# Substitutions in a minibinder against a DUF469 family protein

Target, a DUF469 family protein: MLIHTPSRKRIRRLNVRQRKKLRVGEFRESCFEVKIRFKQPLTELNYGTWWGAVVDLIEANHLLICGIGGQLPLIETNGIVSAADRKSPTEEDRLAVLAGLQGLTEVASVQVGDFVCAWYGPFDI

Starting binder: QENWYVNADDFDDAEEILDYVNEELGKEYPKISVTKINRKKAIYYALELEDDDGIYSVVLHPKQREQ

Predicted complex (target, then binder):
């Protein structure tokens, strides 16, 4: 489900417990989008293997990923990369993910996005 | 857009995730399933949404294992 960001005025009125539950204020976590285009469309035969390689790369950097799906055969996809342990990715993390994804055989190109809120975006809503 | 954010860490298991997603999307998608994928550092859940046009698959934000 799509979650709307509370206003800045509302966030200032929330107590610590409410801010933690909503992941705002001091509990804000950032993430970045990756956009991936493949050399050839991925099918049921190789999507899972590619997905596994992506997760291996992400976990090696102490990061997490979601998305990276769509209807098969899949020629392009988006993912959201966030950090483990309620942390935020660093610029070095973003560069490592970009380089690692570009190094996967199936991948033709990768773009990384700006750091945004991991819970509220802005995402295409 | 595939950026629909459901964090598996807010749920106990795939059944709770499925209940939540059915309540939110069940009108639009007659078939919804959630598959648990165990990895070393996190538990990933794959969401499939099916309608007349086909199957859309996406990986939800994973549930971290304790460190």
């Amino acid at each position: 489900m799509l979650i709307h960001t509370p206003s800045r005025k509302r966030i200032r009125r929330l107590n610590v417990r409410q801010r933690k539950k909503l992941r705002v204020g001091e509990f804000r976590e950032s993430c970045f989008e990756v956009k991936i285009r493949f050399k050839q469309p991925l099918t049921e035969l190789n999507y899972g293997t590619w997905w596994g390689a992506v997760v291996d790369l992400i976990e090696a950097n102490h990061l997490l990923i979601c998305g990276i799906g769509g209807q098969l055969p899949l020629i392009e996809t988006n993912g959201i990369v966030s950090a483990a342990d309620r942390k935020s990715p660093t610029e070095e993390d973003r560069l490592a993910v970009l380089a690692g994804l570009q190094g996967l055989t199936e991948v033709a190109s990768v773009q990384v996005g700006d750091f945004v809120c991991a819970w509220y975006g802005p995402f295409d809503i | 857009q595939e950026n629909w954010y459901v964090n598996a860490d807010d749920f106990d298991d795939a059944e709770e995730i499925l209940d939540y997603v059915n309540e939110e999307l069940g009108k639009e998608y007659p078939k919804i399933s959630v598959t648990k994928i165990n990895r070393k550092k996190a538990i990933y859940y794959a969401l499939e949404l099916e309608d007349d046009d086909g199957i859309y698959s996406v990986v939800l934000h994973p549930k971290q294992r304790e460190q």

All structures and binding outcomes here are computed predictions, not measurements.

## Step 1

Q: Binder Ser57, in strand 3, shares a backbone hydrogen bond with target Gly70. What does Ser57→Val do?

A: Predicted affinity rises sharply, and this becomes the parent sequence. Valine keeps the bond and packs against target Tyr47 and Leu72, probably covering their nonpolar surfaces better than serine can.

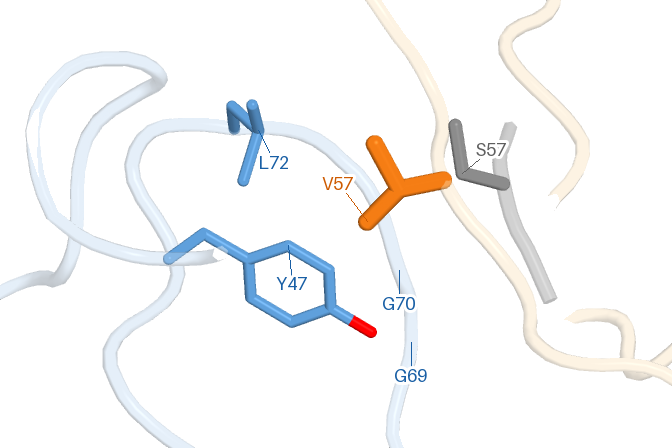
Ser57→Val, with the old side chain gray, the new one orange, and target Tyr47, Gly70 and Leu72 blue. Throughout, dashed lines are the polar contacts of just the one model drawn; the text counts only contacts that most of the models share.

## Step 2

Q: Binder Val57 touches target Tyr47 and Leu72, while nearby Val59 touches target Trp51 and Ile68. What follows from Val57→Leu with Val59→Glu?

A: The pair is predicted to be strongly deleterious, and no reliable bound structure emerges. Burying glutamate's charge is a plausible cause, but neither substitution is tested alone.

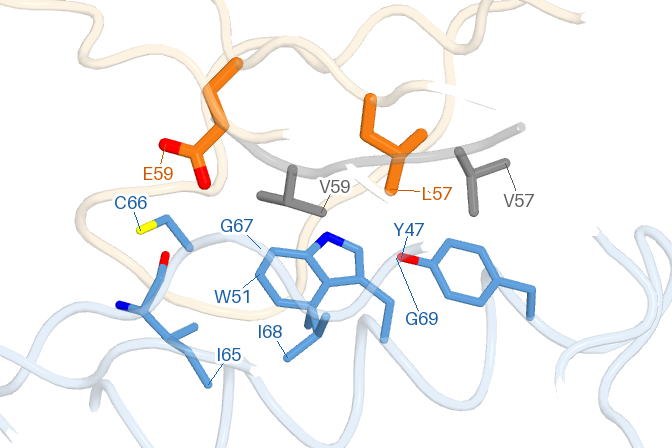
Val57→Leu and Val59→Glu, overlaid on the parent's pose, near target Tyr47, Trp51 and Ile68.

## Step 3

Q: Binder Tyr56, in strand 3, lies against target Gly70. How does Tyr56→Asn fare?

A: Predicted affinity falls. Asparagine still reaches Gly70, but may cover the exposed glycine backbone less well than a flat ring.

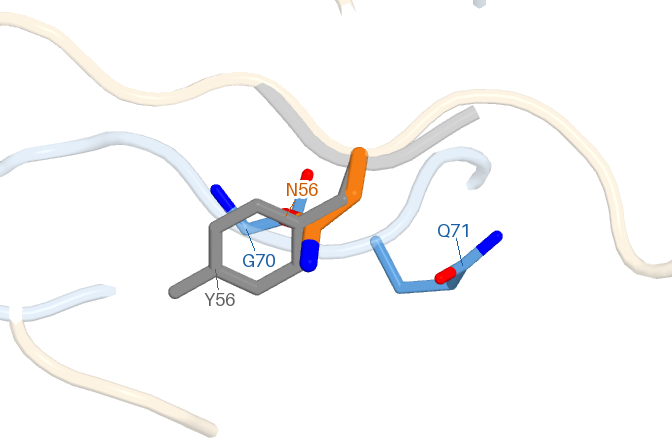
Tyr56→Asn beside target Gly70 and Gln71.

## Step 4

Q: Binder loop residue Tyr5 contacts target Cys66, and binder Val57 meets target Tyr47 and Leu72. What about Tyr5→Glu with Val57→Ala?

A: Modelled affinity falls steeply. Glu5 only grazes target Ala118, while Ala57 keeps its partners with a smaller side chain. Reduced packing at either position could be responsible.

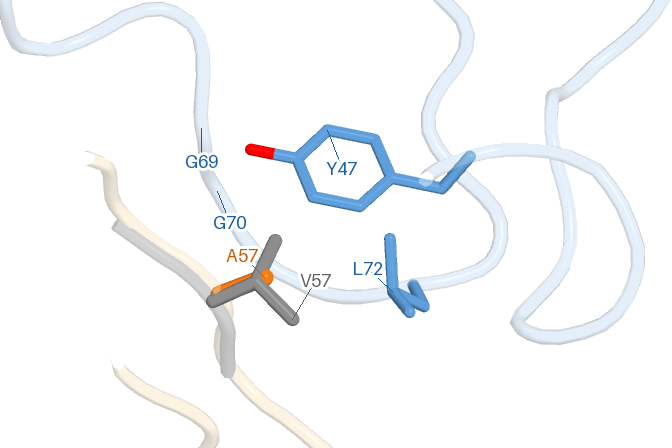
Val57→Ala near target Tyr47 and Leu72.

## Step 5

Q: How does Val57→Tyr affect the binder where it meets target Tyr47 and Leu72?

A: It is predicted to be deleterious. Tyrosine retains both contacts, but binder Ile55 loses its backbone bonds to target Gln71 and Leu72, suggesting that the large ring disturbs the strand.

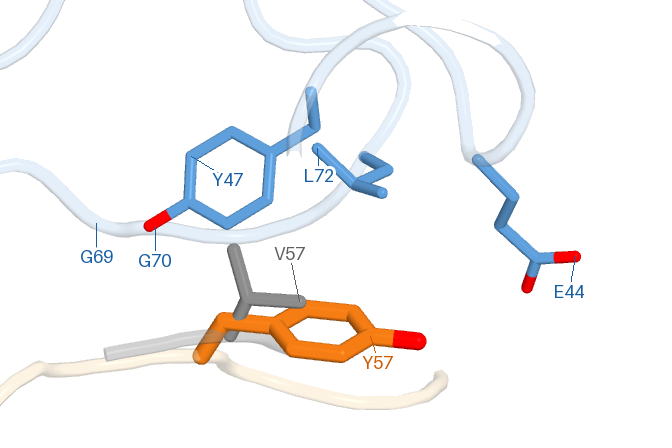
Val57→Tyr among target Glu44, Tyr47 and Leu72.

## Step 6

Q: Binder Tyr5 touches target Cys66. Binder loop residue Arg39 contacts target Val55 and Glu59 and forms a salt bridge with Asp56. What do Tyr5→Asn and Arg39→Ala do together?

A: They are predicted to be beneficial, and both enter the parent sequence. Asn5 keeps the Cys66 contact and hydrogen-bonds to the backbone of target Ala118, whereas Ala39 loses the salt bridge. The new bond may outweigh that loss, though this step cannot separate the effects.

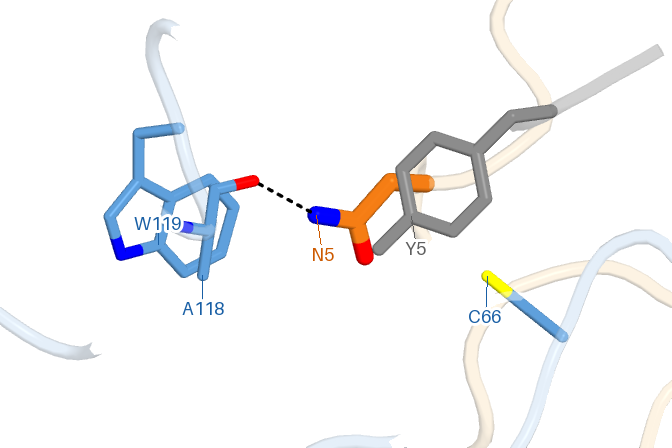
Tyr5→Asn, with the old binder overlaid on the new pose, near target Cys66 and Ala118.

## Step 7

Q: Binder loop residue Lys40 hydrogen-bonds through its backbone to target Glu59. What is the effect of Lys40→Gly?

A: It is predicted to be neutral and is not carried forward. Glycine only brushes Glu59, but a new salt bridge from binder Lys41 to target Asp85 may compensate.

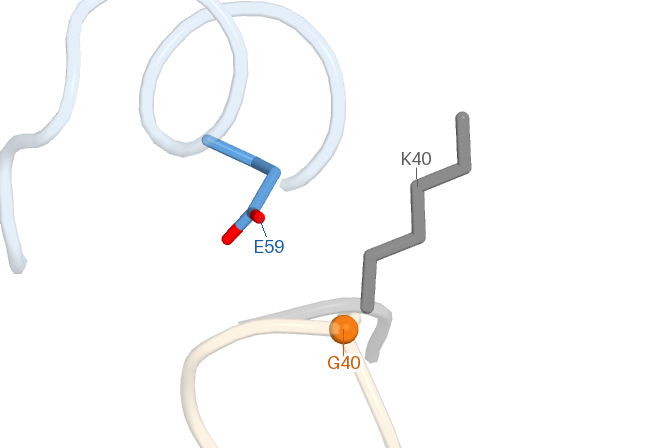
Lys40→Gly beside target Glu59.

## Step 8

Q: Binder Val57 still rests against target Tyr47 and Leu72. How does Val57→His compare?

A: Predicted affinity is about unchanged, so valine stays. Histidine keeps both contacts and adds a hydrogen bond to target Glu44, perhaps offsetting contacts lost by binder Ile55.

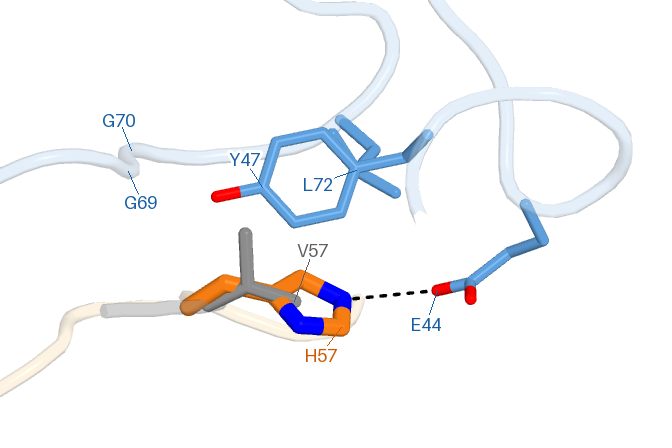
Val57→His among target Glu44, Tyr47 and Leu72.

## Step 9

Q: Binder Val59 touches target Trp51 and pairs with the backbone of Gly67 and Ile68. What does Val59→Thr do?

A: Predicted affinity falls. Threonine still touches Trp51 and adds a side-chain bond to the Ile68 backbone, but binder Asn5 loses its Cys66 and Ala118 contacts. A hydroxyl may be costly to bury beside tryptophan.

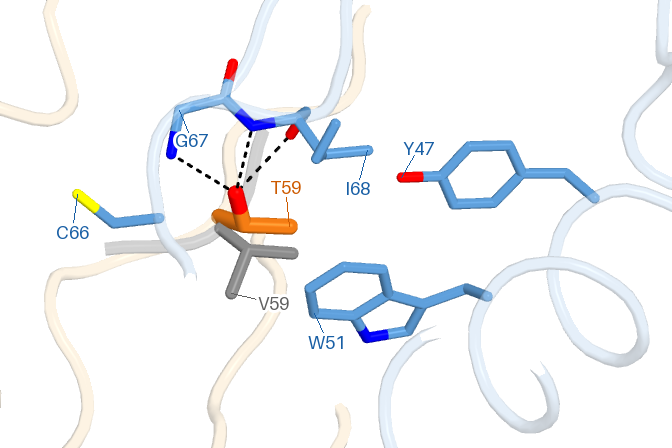
Val59→Thr near target Trp51, Gly67 and Ile68.

## Step 10

Q: Binder Pro62, in the loop after strand 3, sits against target Leu64. What happens with Pro62→Ala?

A: A large fall in affinity is predicted. Alanine makes no lasting contact, and binder Gln64 also leaves target Leu64. Proline probably provides both packing and loop rigidity.

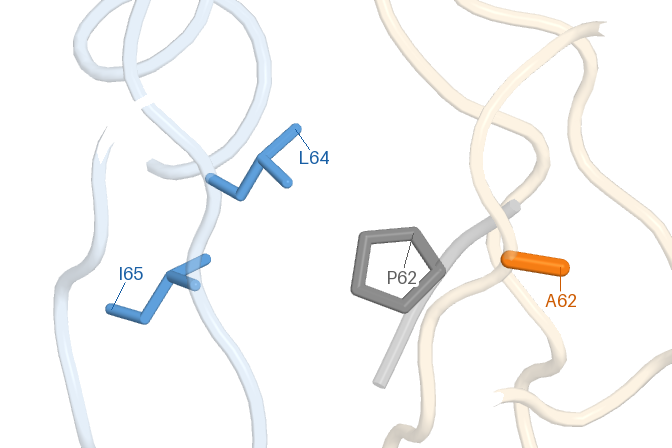
Pro62→Ala beside target Leu64 and Ile65.

## Step 11

Q: Binder loop residue His61 contacts target Cys66. How does His61→Leu fare?

A: The substitution is predicted to be deleterious. Leucine merely skims target Cys66, Ser82 and Trp119, so its branched shape may fit less well than the flat ring.

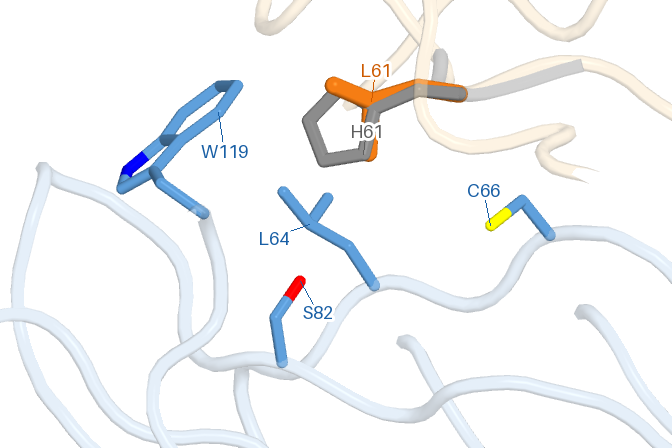
His61→Leu near target Cys66, Ser82 and Trp119.

## Step 12

Q: In the binder's tail, Leu60 grazes target Ile65 and Cys66, while Gln64 contacts target Leu64 and Ala84 and hydrogen-bonds to Asp85. What about Leu60→Arg with Gln64→Met?

A: Computed affinity falls sharply. The binder shifts, Arg60 hardly reaches Cys66, and Met64 retains only target Leu64. Losing the Asp85 bonds may matter, but so may the added charge.

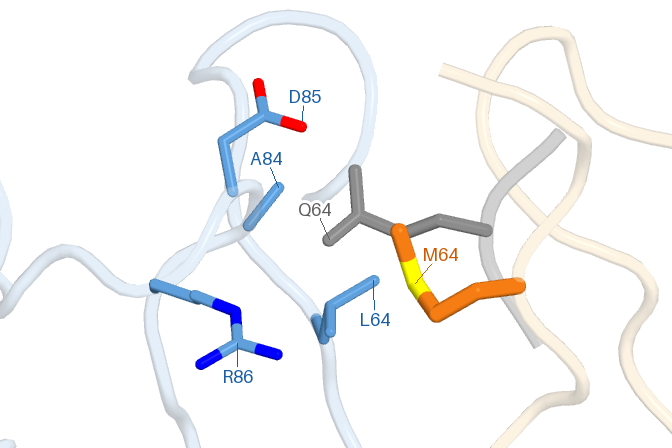
Gln64→Met near target Leu64, Ala84 and Asp85.

## Step 13

Q: Binder Tyr56 covers target Gly70 and Gln71, and binder Leu60 brushes target Ile65 and Cys66. What do Tyr56→Asn and Leu60→Arg do together?

A: They are predicted to be strongly deleterious, and the binder cannot be placed reliably. Asn56 alone is less damaging in step 3, which hints that Arg60 adds harm, although the parent sequences differ.

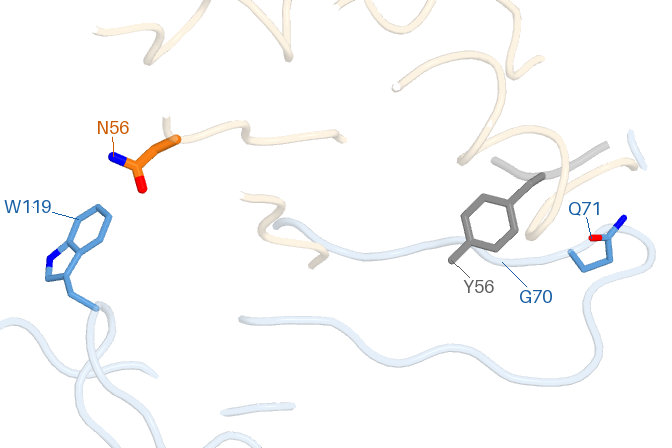
Tyr56→Asn, overlaid on the parent's pose, near target Gly70 and Gln71.

## Step 14

Q: Binder Ala39 makes only glancing contact with target Val55 and Glu59. What does Ala39→Arg do?

A: Predicted affinity rises, and arginine rejoins the parent sequence. It packs against Val55 and restores the salt bridge to target Asp56, likely suiting this acidic helix. The design now differs from that of step 1 only by Asn5, which points to asparagine as the source of the gain in step 6.

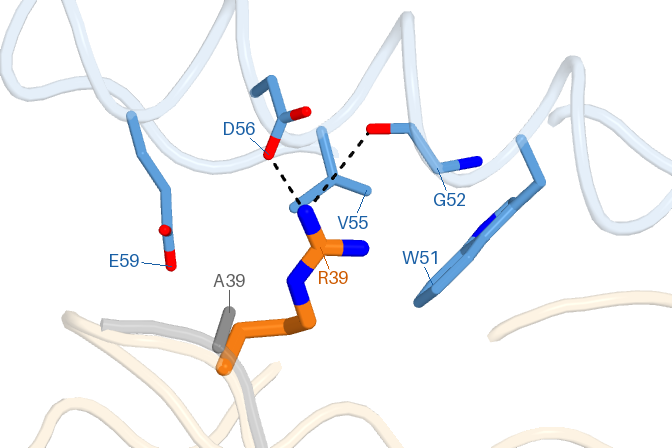
Ala39→Arg beside target Val55, Asp56 and Glu59.

## Step 15

Q: Binder Tyr56 lies over target Gly70 and Gln71, and binder Val59 meets target Trp51. What follows from Tyr56→Ser with Val59→Tyr?

A: Modelled affinity falls steeply. Ser56 scarcely reaches its partners, while Tyr59 contacts target Tyr47 and Trp51. Lost ring packing at 56, added bulk at 59, or both could explain it.

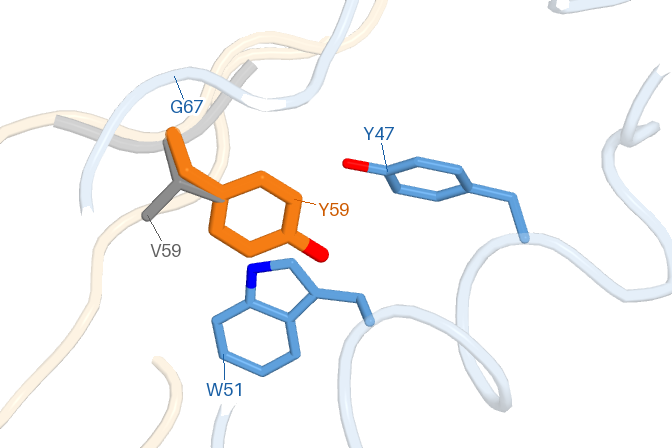
Val59→Tyr near target Tyr47 and Trp51.

## Step 16

Q: Binder Val57 contacts target Tyr47 and Leu72. How does Val57→Ser fare in the current parent sequence?

A: It is predicted to be strongly deleterious. Serine keeps Tyr47 and the backbone bond to target Gly70 but loses Leu72. As in step 1, side-chain packing seems to make the difference.

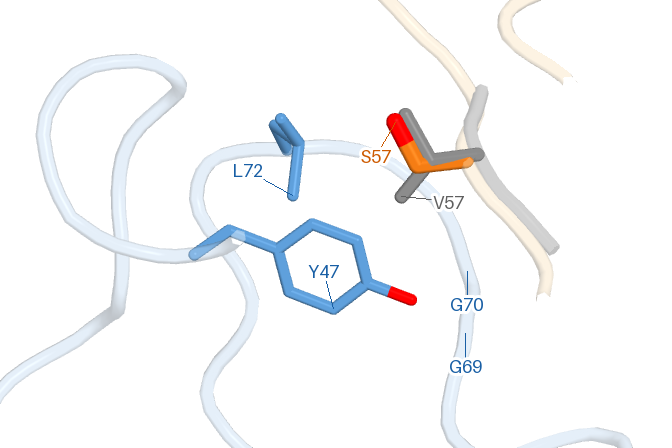
Val57→Ser near target Tyr47, Gly70 and Leu72.

## Step 17

Q: Binder Pro62 rests on target Leu64. What is the effect of Pro62→Met?

A: Predicted affinity falls greatly. Methionine finds no stable contact and the binder shifts. Since alanine also fares poorly, proline's ring probably matters more than nonpolar character alone.

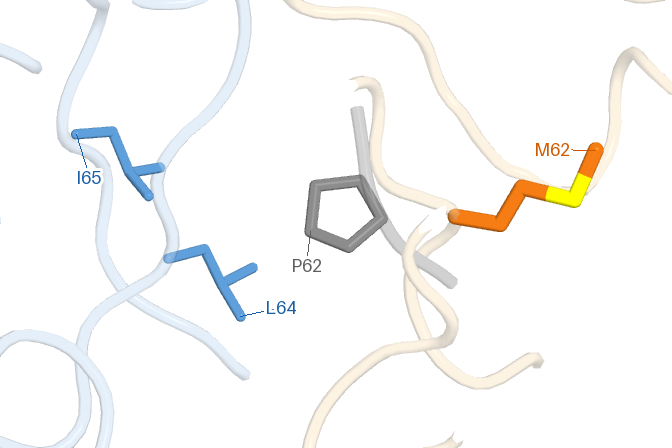
Pro62→Met beside target Leu64 and Ile65.

## Step 18

Q: Binder Val59 touches target Trp51 and pairs with the Gly67 backbone. What does Val59→Thr do with binder Arg39 present?

A: It is predicted to be strongly deleterious. Threonine gains hydrogen bonds to target Ile68, but binder Asn5 loses its contacts with target Ile80 and Ala118. As in step 9, the extra bonding may not repay burying a polar group.

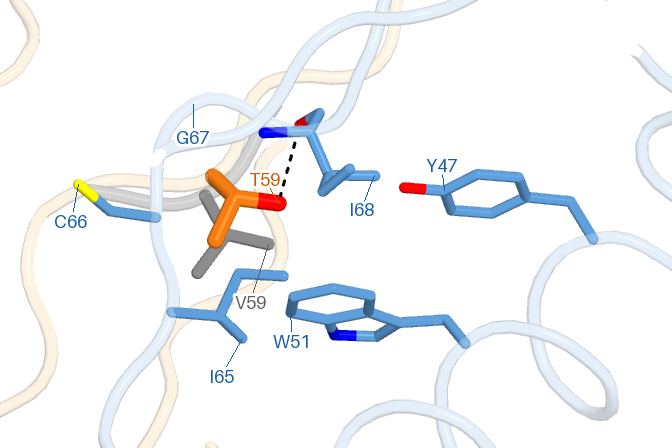
Val59→Thr near target Trp51, Gly67 and Ile68.

## What the predictions favor

The best design comes from step 14. It differs from the start by Tyr5→Asn and Ser57→Val, and has far higher predicted affinity and a confidently modelled interface.

Final binder: QENWNVNADDFDDAEEILDYVNEELGKEYPKISVTKINRKKAIYYALELEDDDGIYVVVLHPKQREQ

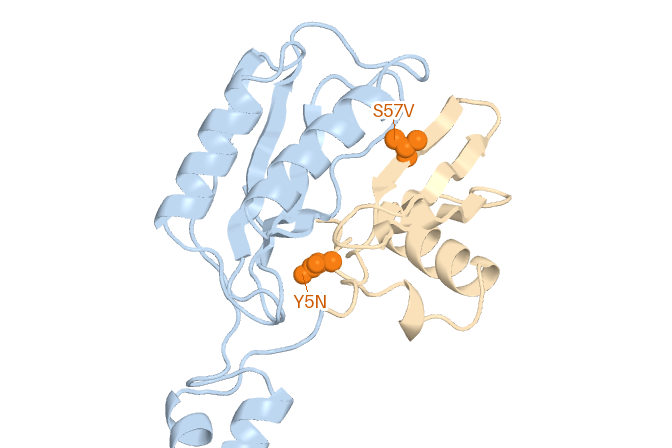
The final complex, with the target pale blue, the binder pale orange and the side chains that differ from the start as orange spheres.

The predictions favor a binder strand that pairs with the target backbone at Gly67, Gly70 and Leu72. Along it, they prefer tyrosine at 56 over target Gly70 and Gln71, valine at 57 against target Tyr47 and Leu72, and a compact nonpolar valine at 59 against target Trp51. Histidine does about as well at 57.

In the binder's loops, they favor asparagine at 5 to bond with target Ala118, positively charged arginine at 39 beside target Asp56, histidine over leucine at 61, and proline at 62 against target Leu64. Binder Gln64 hydrogen-bonds to target Asp85, though its contribution is not isolated, and the side chain at binder position 40 appears dispensable.

They disfavor serine or tyrosine at 57, asparagine at 56, threonine at 59, and alanine or methionine at 62. Glutamate at 59 and arginine at 60 are also suspect, but appear only in paired substitutions.